# Designing a minibinder for a SleB domain

A tryptophan, with its broad, flat ring, is the most distinctive residue at this site on a cell wall hydrolase SleB domain-containing protein from Bacillales. Around it lie short stretches of strand, several arginines and the aromatic tail of the chain. The binder is a 70-residue miniprotein. All structures and binding effects described here are computed, and none has been measured.

Target sequence: MAVVRRRASDIRLLARMMRGEAEGELDQGILMVGNVGVNRIRANCSDFKGIRTIPQMVYQRTCPTCSHYAFEVVEKPTFYQKPRNKDIRLAERAVDGMRLWPATQALWYMNPKYINHDVCVTPYWPTRNARFVGRYKHHCFYVATYKECPHFGY

Starting binder: MRFFIFFDDEDDAELFLKIIRKVMKVEVEILGSKTLAVDIENREEFQEFEELLMDFQKKHPNFMVENWEQ

A model of the two together, with the target as the first chain:
């Protein structure tokens, strides 16, 4: 059963975001992007308070008055292309509750290659309270603390 | 929560099985020569499990862990 509201157009929207964020990654990496997106909706806390739908999550701005999207892919041509069939299948799996560690409860991810010599560290500016929980290839994954998000995950 | 661990290599699965049974008091089921299931019942067990996964990944990175939320 879906863990977030599921509409066909929302599935395609999520798939487009996942493709754009993880194009060139293996299927697992693409799914993990979907996991983070779904987690943000389900968490509805920390930086994602009030994010309750796939469109709200995908089109979230970097701040309430900011002109830039949190997902840069929204500003790129790839996002406006038809999603691949595999992107749709992976989006459906994410919406249906399939989660891959370390994205299981992750709300943030980053590529540390050019920021910290390819070493995962707690990011300074996304949130002061994010905690590193694991790495998949080129991405470090981070969760919120229980205190910040007491109703999401463990 | 039930986690499924899929290893690329039977030797890694065997090693992980030995380690997790030694260091954690959780139910572990052998689903195949390269596949385990682990039942995590609370936050403390989950944190220990994630630490074990991170440590194991340092030397044995070729596995995937999936969970299906209900």

In the starting model, the binder's fourth strand pairs with the target backbone from Gly97 to Trp101. Its second helix lies across target Trp101 and Val133 and reaches Tyr154, the last residue of the target sequence. Each variant makes one mutation in the binder and is compared with the best design so far.

## 1. Asn67 to Thr

Binder Asn67, in the fourth strand, pairs backbone to backbone with target Arg99 and also hydrogen bonds to it through its side chain. With threonine here, the design is predicted to bind better, and it becomes the best design so far.

Thr67 keeps the backbone pairing and rests against Arg99 without the side-chain hydrogen bond, while binder Glu66 gains contact with target Leu100. Threonine branches at its beta carbon and favors strands more than asparagine does, so it may steady the paired segment.

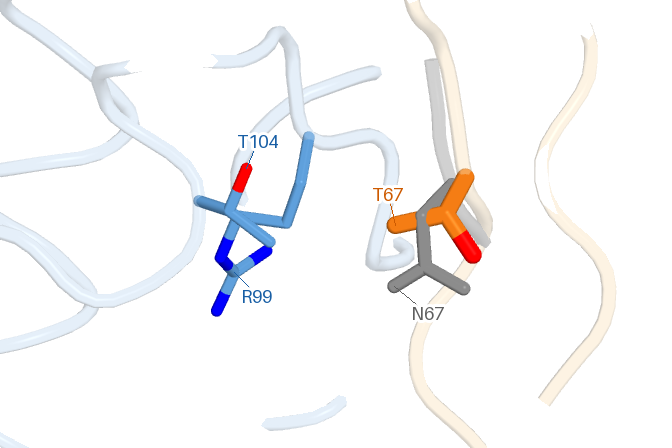
Asn67 to Thr near target Arg99 and Thr104, with the old side chain in gray, the new one in orange and target residues in blue. Throughout, dashed lines are the polar contacts of just the one model drawn; some don't hold up in repeat predictions, and the text doesn't count them.

## 2. Glu66 to Ala

Next door, binder Glu66 lies against target Met98 and Leu100. Cutting it back to alanine leaves predicted binding about the same, so Glu66 stays.

Ala66 only grazes target Met98, Arg99 and Leu100, and binder Met54 and Trp68 lose some contacts. The packing of the glutamate apparently contributes little.

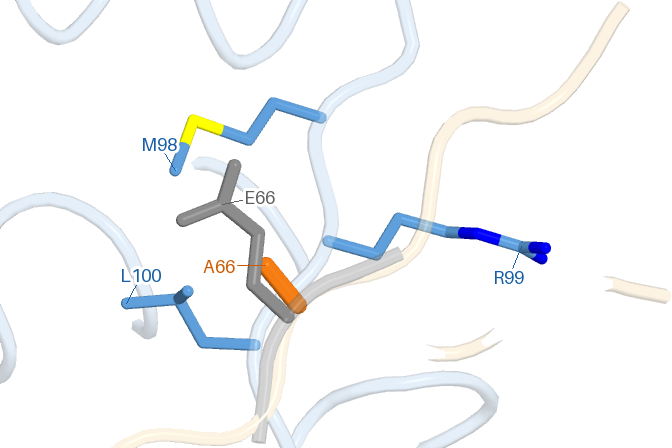
Glu66 to Ala beside target Met98, Arg99 and Leu100.

## 3. Leu53 to Phe

Binder Leu53, in the second helix, packs against target Trp101. The phenylalanine variant is a far poorer predicted binder and is dropped.

Phe53 still meets Trp101, and binder Met54 loses touch with target Gly134. So small a change in contacts hardly explains so large a penalty. Possibly the rigid ring fits badly in a space that suits leucine, disturbing how the helix sits.

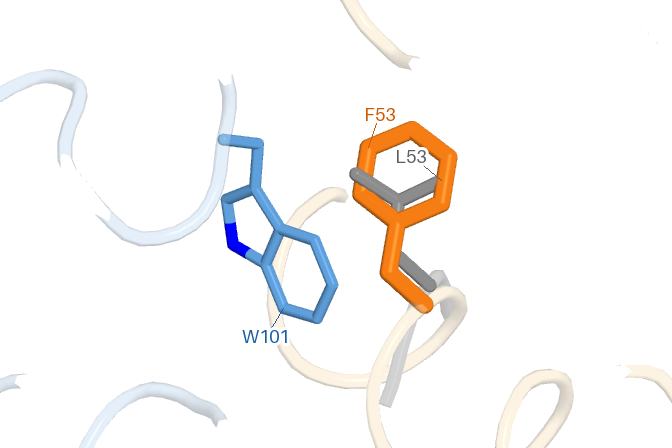
Leu53 to Phe next to target Trp101.

## 4. Glu50 to Arg

One helical turn away, binder Glu50 only brushes target Trp101 and Val133. Reversing its charge with arginine gives a design predicted to bind worse, and glutamate is retained.

Arg50 hydrogen bonds to target Gln105 and packs against Val133 and Tyr154, but binder Met54 loses target Trp101 and Gly134. The new contacts may come at the expense of better ones, and a positive charge may be unwelcome near target Arg131.

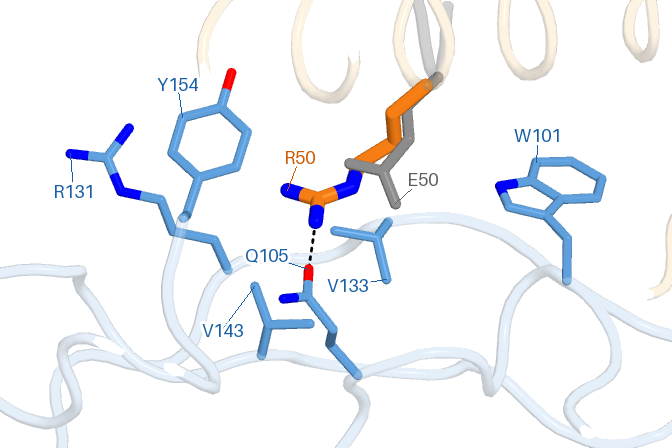
Glu50 to Arg among target Trp101, Gln105, Arg131, Val133, Val143 and Tyr154.

## 5. Glu14 to Lys

Binder Glu14 sits in the first helix and makes no lasting contact with the target. Lysine here has essentially no effect on predicted binding and is not adopted.

Lys14 is also out of contact, which probably explains why this charge reversal goes unnoticed.

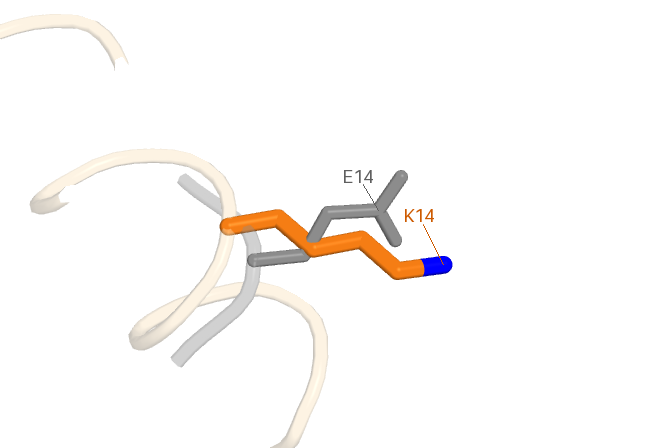
Glu14 to Lys, with no target residue close enough to be drawn.

## 6. Glu69 to Ser

In the loop after the fourth strand, binder Glu69 forms salt bridges with target Arg42 and Arg99, packs against Arg42 and makes a backbone hydrogen bond with Gly97. The serine variant is predicted to bind about as well, so the best design so far stands.

Ser69 hydrogen bonds to both arginines, keeps the backbone bond and nestles against Gly97. The backbone of binder Gln70 also bonds to target Arg42. Neutral hydrogen bonds seem able to stand in for the salt bridges.

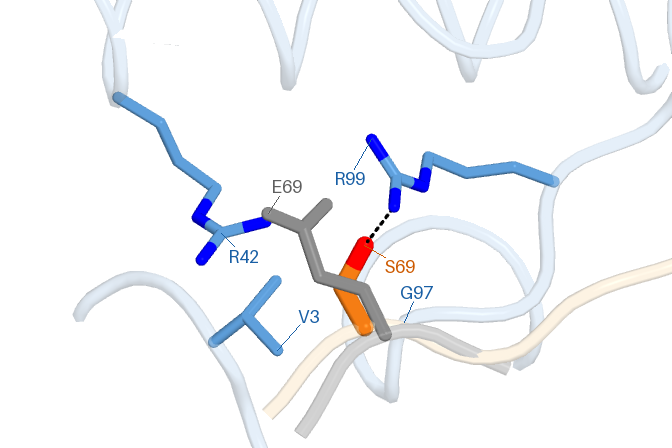
Glu69 to Ser near target Val3, Arg42, Gly97 and Arg99.

## 7. Thr67 to Phe

Binder Thr67 pairs with the backbone of target Arg99 and leans on that residue. Phenylalanine makes the design a poorer predicted binder, so threonine remains.

Phe67 preserves both interactions, but the surroundings shift. Binder Met64 gains target Tyr136 and binder Glu69 packs on target Gly97, while binder Met54 loses Trp101 and Gly134, and binder Trp68 loses Gly97. Taken with the asparagine result, this suggests that the position suits a residue that is both strand-forming and compact.

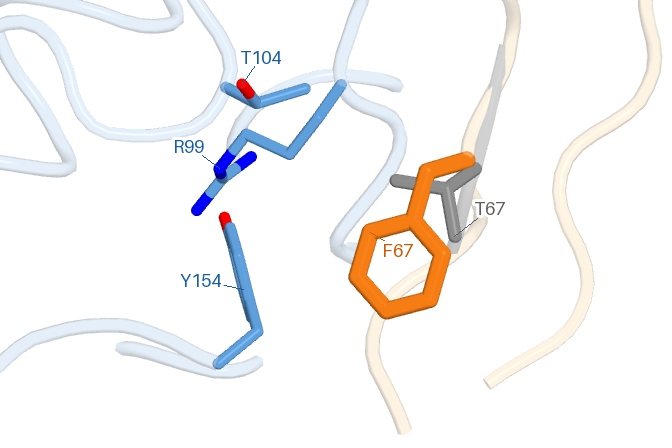
Thr67 to Phe near target Arg99, Thr104 and Tyr154.

## 8. Glu69 to Leu

Binder Glu69, with its salt bridges to target Arg42 and Arg99 and its backbone bond to Gly97, now becomes leucine. This variant is predicted to bind better and takes over as the best design so far.

Leu69 keeps the backbone bond and packs against Arg42, Gly97 and Arg99. Arginine has a hydrocarbon stem beneath its charged tip, and leucine may gain by covering such surface. Exposed salt bridges often give little net benefit because they compete with water, which would also fit the tie between glutamate and serine.

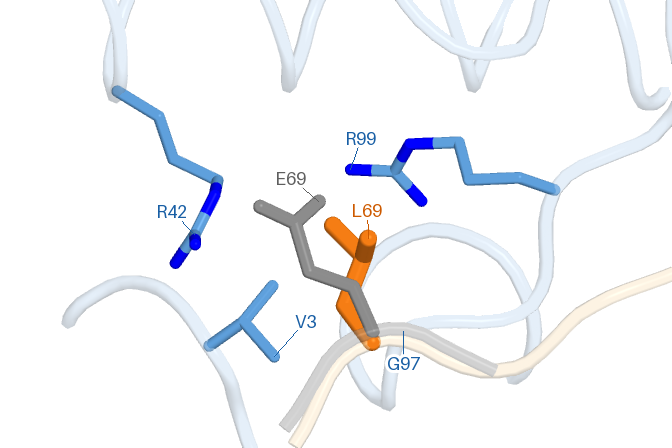
Glu69 to Leu near target Val3, Arg42, Gly97 and Arg99.

## 9. Phe3 to His

Binder Phe3, in the first strand, makes only glancing contact with target Thr104 and Tyr154. Histidine yields a better predicted binder, and the mutation is carried forward with Thr67 and Leu69.

His3 hydrogen bonds to Tyr154, although the backbones of binder Met1 and Ile40 lose their bonds to that residue. The likely advantage is that histidine keeps a flat ring while offering nitrogen atoms for a polar interaction that phenylalanine cannot make.

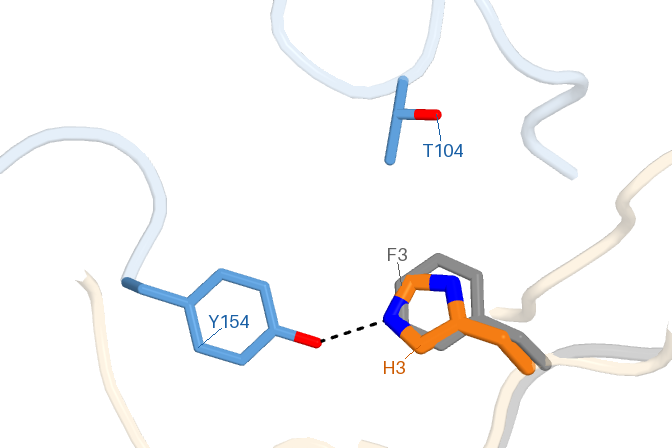
Phe3 to His beside target Thr104 and Tyr154.

## 10. Gln57 to Tyr

Binder Gln57, in the second helix, lies against target Trp101 and hydrogen bonds to the backbone of Arg135. Predicted binding hardly moves with tyrosine, and Gln57 is kept.

Tyr57 packs on Trp101 but lacks the hydrogen bond, and binder Met54 loses its contact with that tryptophan. The ring may roughly repay these losses.

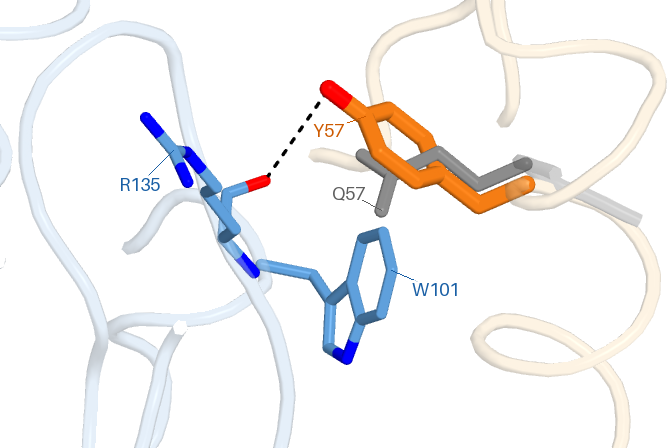
Gln57 to Tyr beside target Trp101 and Arg135.

## 11. Glu66 to Ala

Binder Glu66, still resting on target Met98 and Leu100, is changed to alanine again, now with His3 and Leu69 present. The variant is predicted to bind about the same and is set aside.

As before, alanine scarcely reaches the target strand, and binder Trp68 loses target Asp96 and Gly97. The tolerance thus holds in both backgrounds.

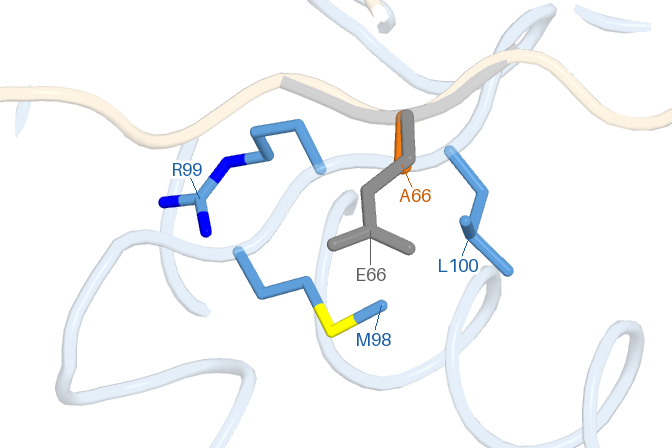
Glu66 to Ala beside target Met98, Arg99 and Leu100.

## 12. Phe46 to Thr

Binder Phe46 extends from the second helix to target Thr104, Gln105 and Tyr154. With threonine in its place, the design is predicted to bind far worse, so phenylalanine stays.

Thr46 reaches only Tyr154, and binder Met1, His3 and Ile40 all lose their hold on that tyrosine. New contacts appear, from binder Gln47 and Glu50 to Tyr154 and from binder Arg43 to the backbone of target Gly153, but they do not compensate. The large ring probably fills a space and helps position the target's tail. Threonine is also a weak helix former, so what suits a strand need not suit this position.

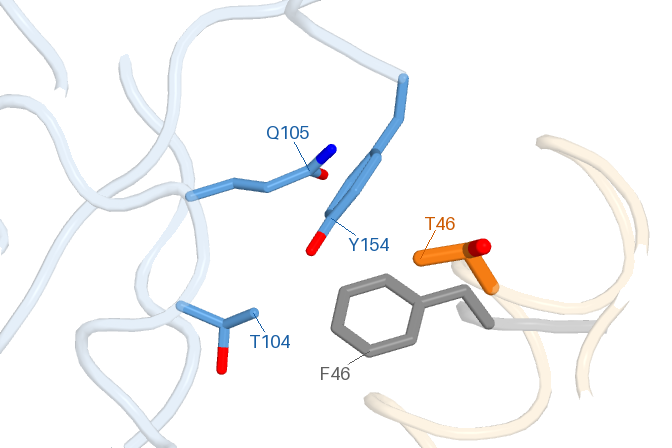
Phe46 to Thr near target Thr104, Gln105 and Tyr154.

## 13. His60 to Tyr

Binder His60 lies in a loop and has no persistent partner on the target. The tyrosine variant is neither a better nor a poorer predicted binder, and it is not kept.

Tyr60 finds no partner either, so the larger ring presumably adds nothing to the interface.

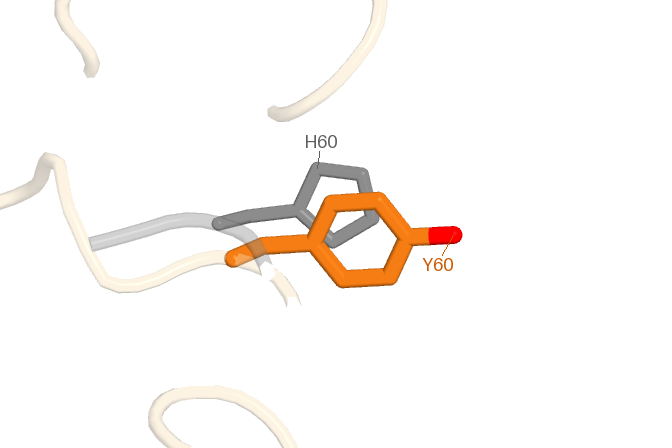
His60 to Tyr, with no target residue near enough to be shown.

## 14. Gln47 to Glu

Binder Gln47, in the second helix, just reaches target Arg131. Glutamate leaves predicted binding much as it was, so glutamine remains.

Glu47 does form a salt bridge with Arg131. As at position 69, the attraction may be offset by the cost of drawing charged groups away from water.

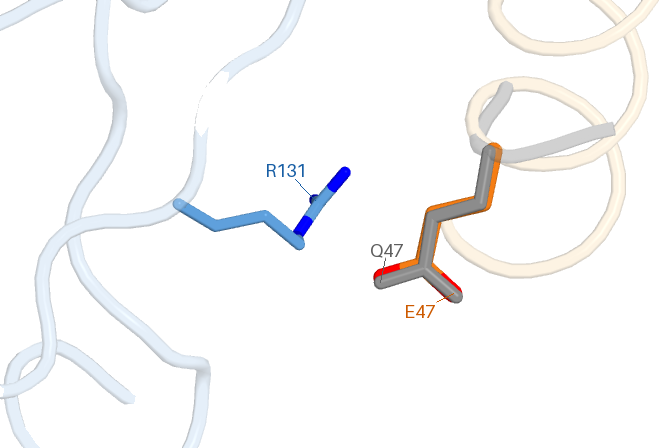
Gln47 to Glu next to target Arg131.

## 15. Ile40 to Val

Binder Ile40, in the third strand, packs against target Tyr154. Shortened to valine, it gives a design predicted to bind about equally well, and Ile40 is retained.

Val40 still touches Tyr154. Binder His3 gains packing on the same tyrosine, and binder Glu50 forms a salt bridge with target Arg131. Either branched hydrophobic residue seems adequate.

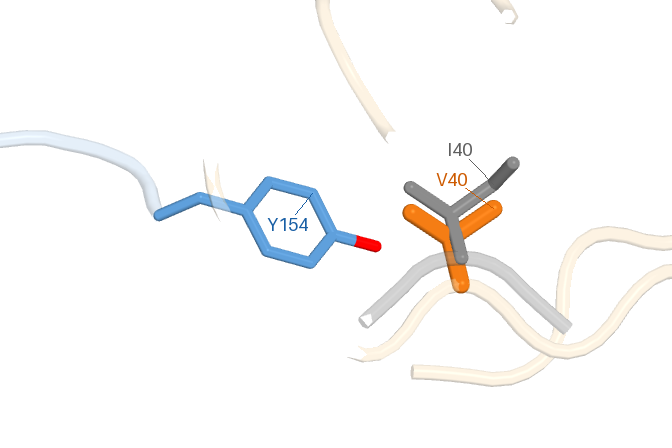
Ile40 to Val next to target Tyr154.

## 16. Arg43 to Glu

Binder Arg43, in the second helix, lies against target Tyr146 and Tyr154 and hydrogen bonds to the backbone of Pro150 and Tyr154. The glutamate variant is predicted to bind worse and is discarded.

Glu43 packs only on target Phe152. Binder His3 loses its bond to Tyr154, although binder Glu50 gains a salt bridge with target Arg131. Arginine can lie along aromatic rings and donate hydrogen bonds to backbone oxygens. The shorter, negative glutamate cannot donate such bonds, which probably loosens the hold on the tail.

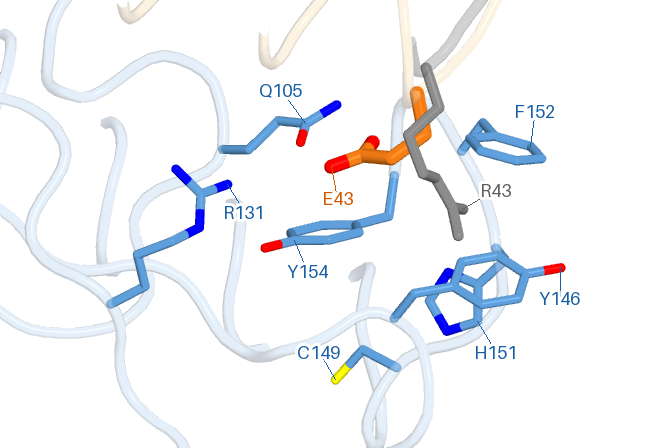
Arg43 to Glu among target Gln105, Arg131, Tyr146, Cys149, His151, Phe152 and Tyr154.

## 17. Glu66 to Leu

Binder Glu66, against target Met98 and Leu100, is now replaced by leucine. Predicted binding shows no clear change, and the best design so far keeps glutamate.

Leu66 packs on the same residues, while binder Trp68 again loses target Asp96 and Gly97. Since glutamate, alanine and leucine fare alike, this side chain appears to matter little despite its hydrophobic neighbors.

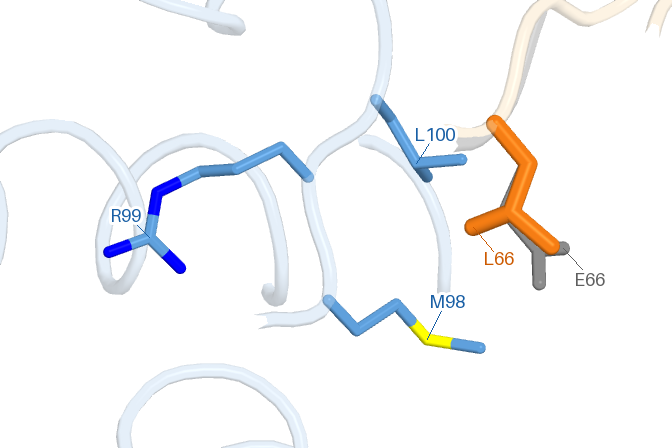
Glu66 to Leu beside target Met98, Arg99 and Leu100.

## 18. Gln47 to Trp

Binder Gln47, in faint contact with target Arg131, is changed to tryptophan. The result is a comparable predicted binder, and the mutation is not carried forward.

Trp47 packs against target Tyr146. Neither this contact nor the earlier salt bridge brings a predicted gain, perhaps because the position lies at the edge of the interface.

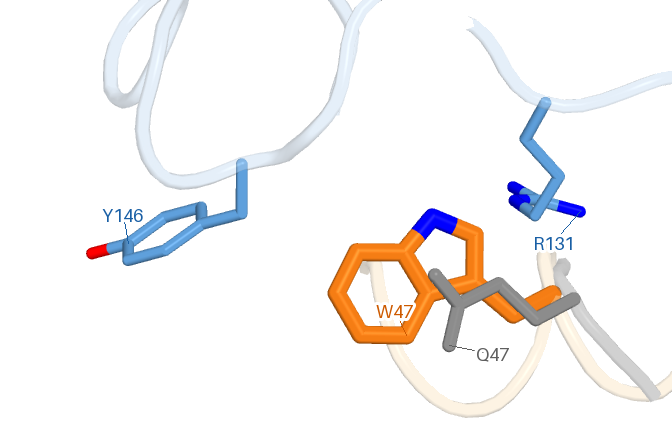
Gln47 to Trp near target Arg131 and Tyr146.

## The final design

The best design overall is variant 9, which combines Asn67 to Thr, Glu69 to Leu and Phe3 to His. It is predicted to bind far better than the starting design, and its interface is modelled with confidence.

Final binder: MRHFIFFDDEDDAELFLKIIRKVMKVEVEILGSKTLAVDIENREEFQEFEELLMDFQKKHPNFMVETWLQ

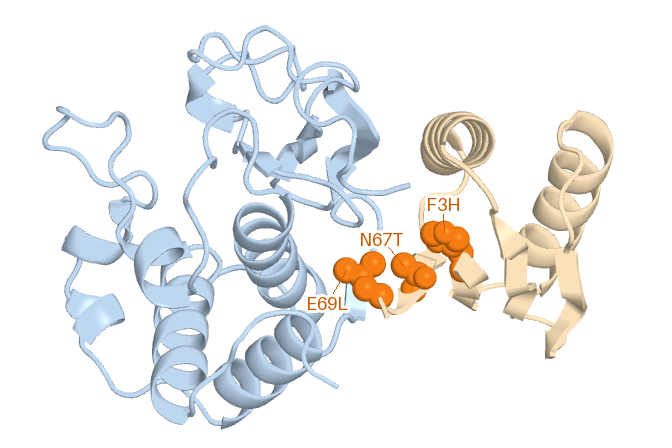
The whole final complex, with the target in pale blue, the binder in pale orange and the side chains that differ from the start as orange spheres.

## What this target wants from a binder

Along target Gly97 to Trp101, the predictions favor a paired strand, held by the backbones of binder residues 65, 67 and 69. Position 67 does best with compact, strand-forming threonine and worse with bulky phenylalanine. At 69, leucine packed against target Arg42 and Arg99 is preferred to glutamate or serine.

Around target Trp101, they favor leucine at binder position 53, where phenylalanine is very costly. Binder Met54 spans Trp101 and Phe132 to Gly134. It was never mutated, and although several poorer variants disturb its contacts, so do some neutral ones, so its importance is uncertain.

At target Tyr154, the predictions favor a large ring at binder position 46, arginine at 43, hydrogen-bonding histidine at 3 and a branched hydrophobic residue at 40. They argue strongly against shrinking Phe46 to threonine, and also against reversing the charge of binder Arg43 or Glu50. Binder positions 14, 47, 57, 60 and 66 tolerate the mutations tried, and an added salt bridge or aromatic contact at 47 does not improve predicted binding.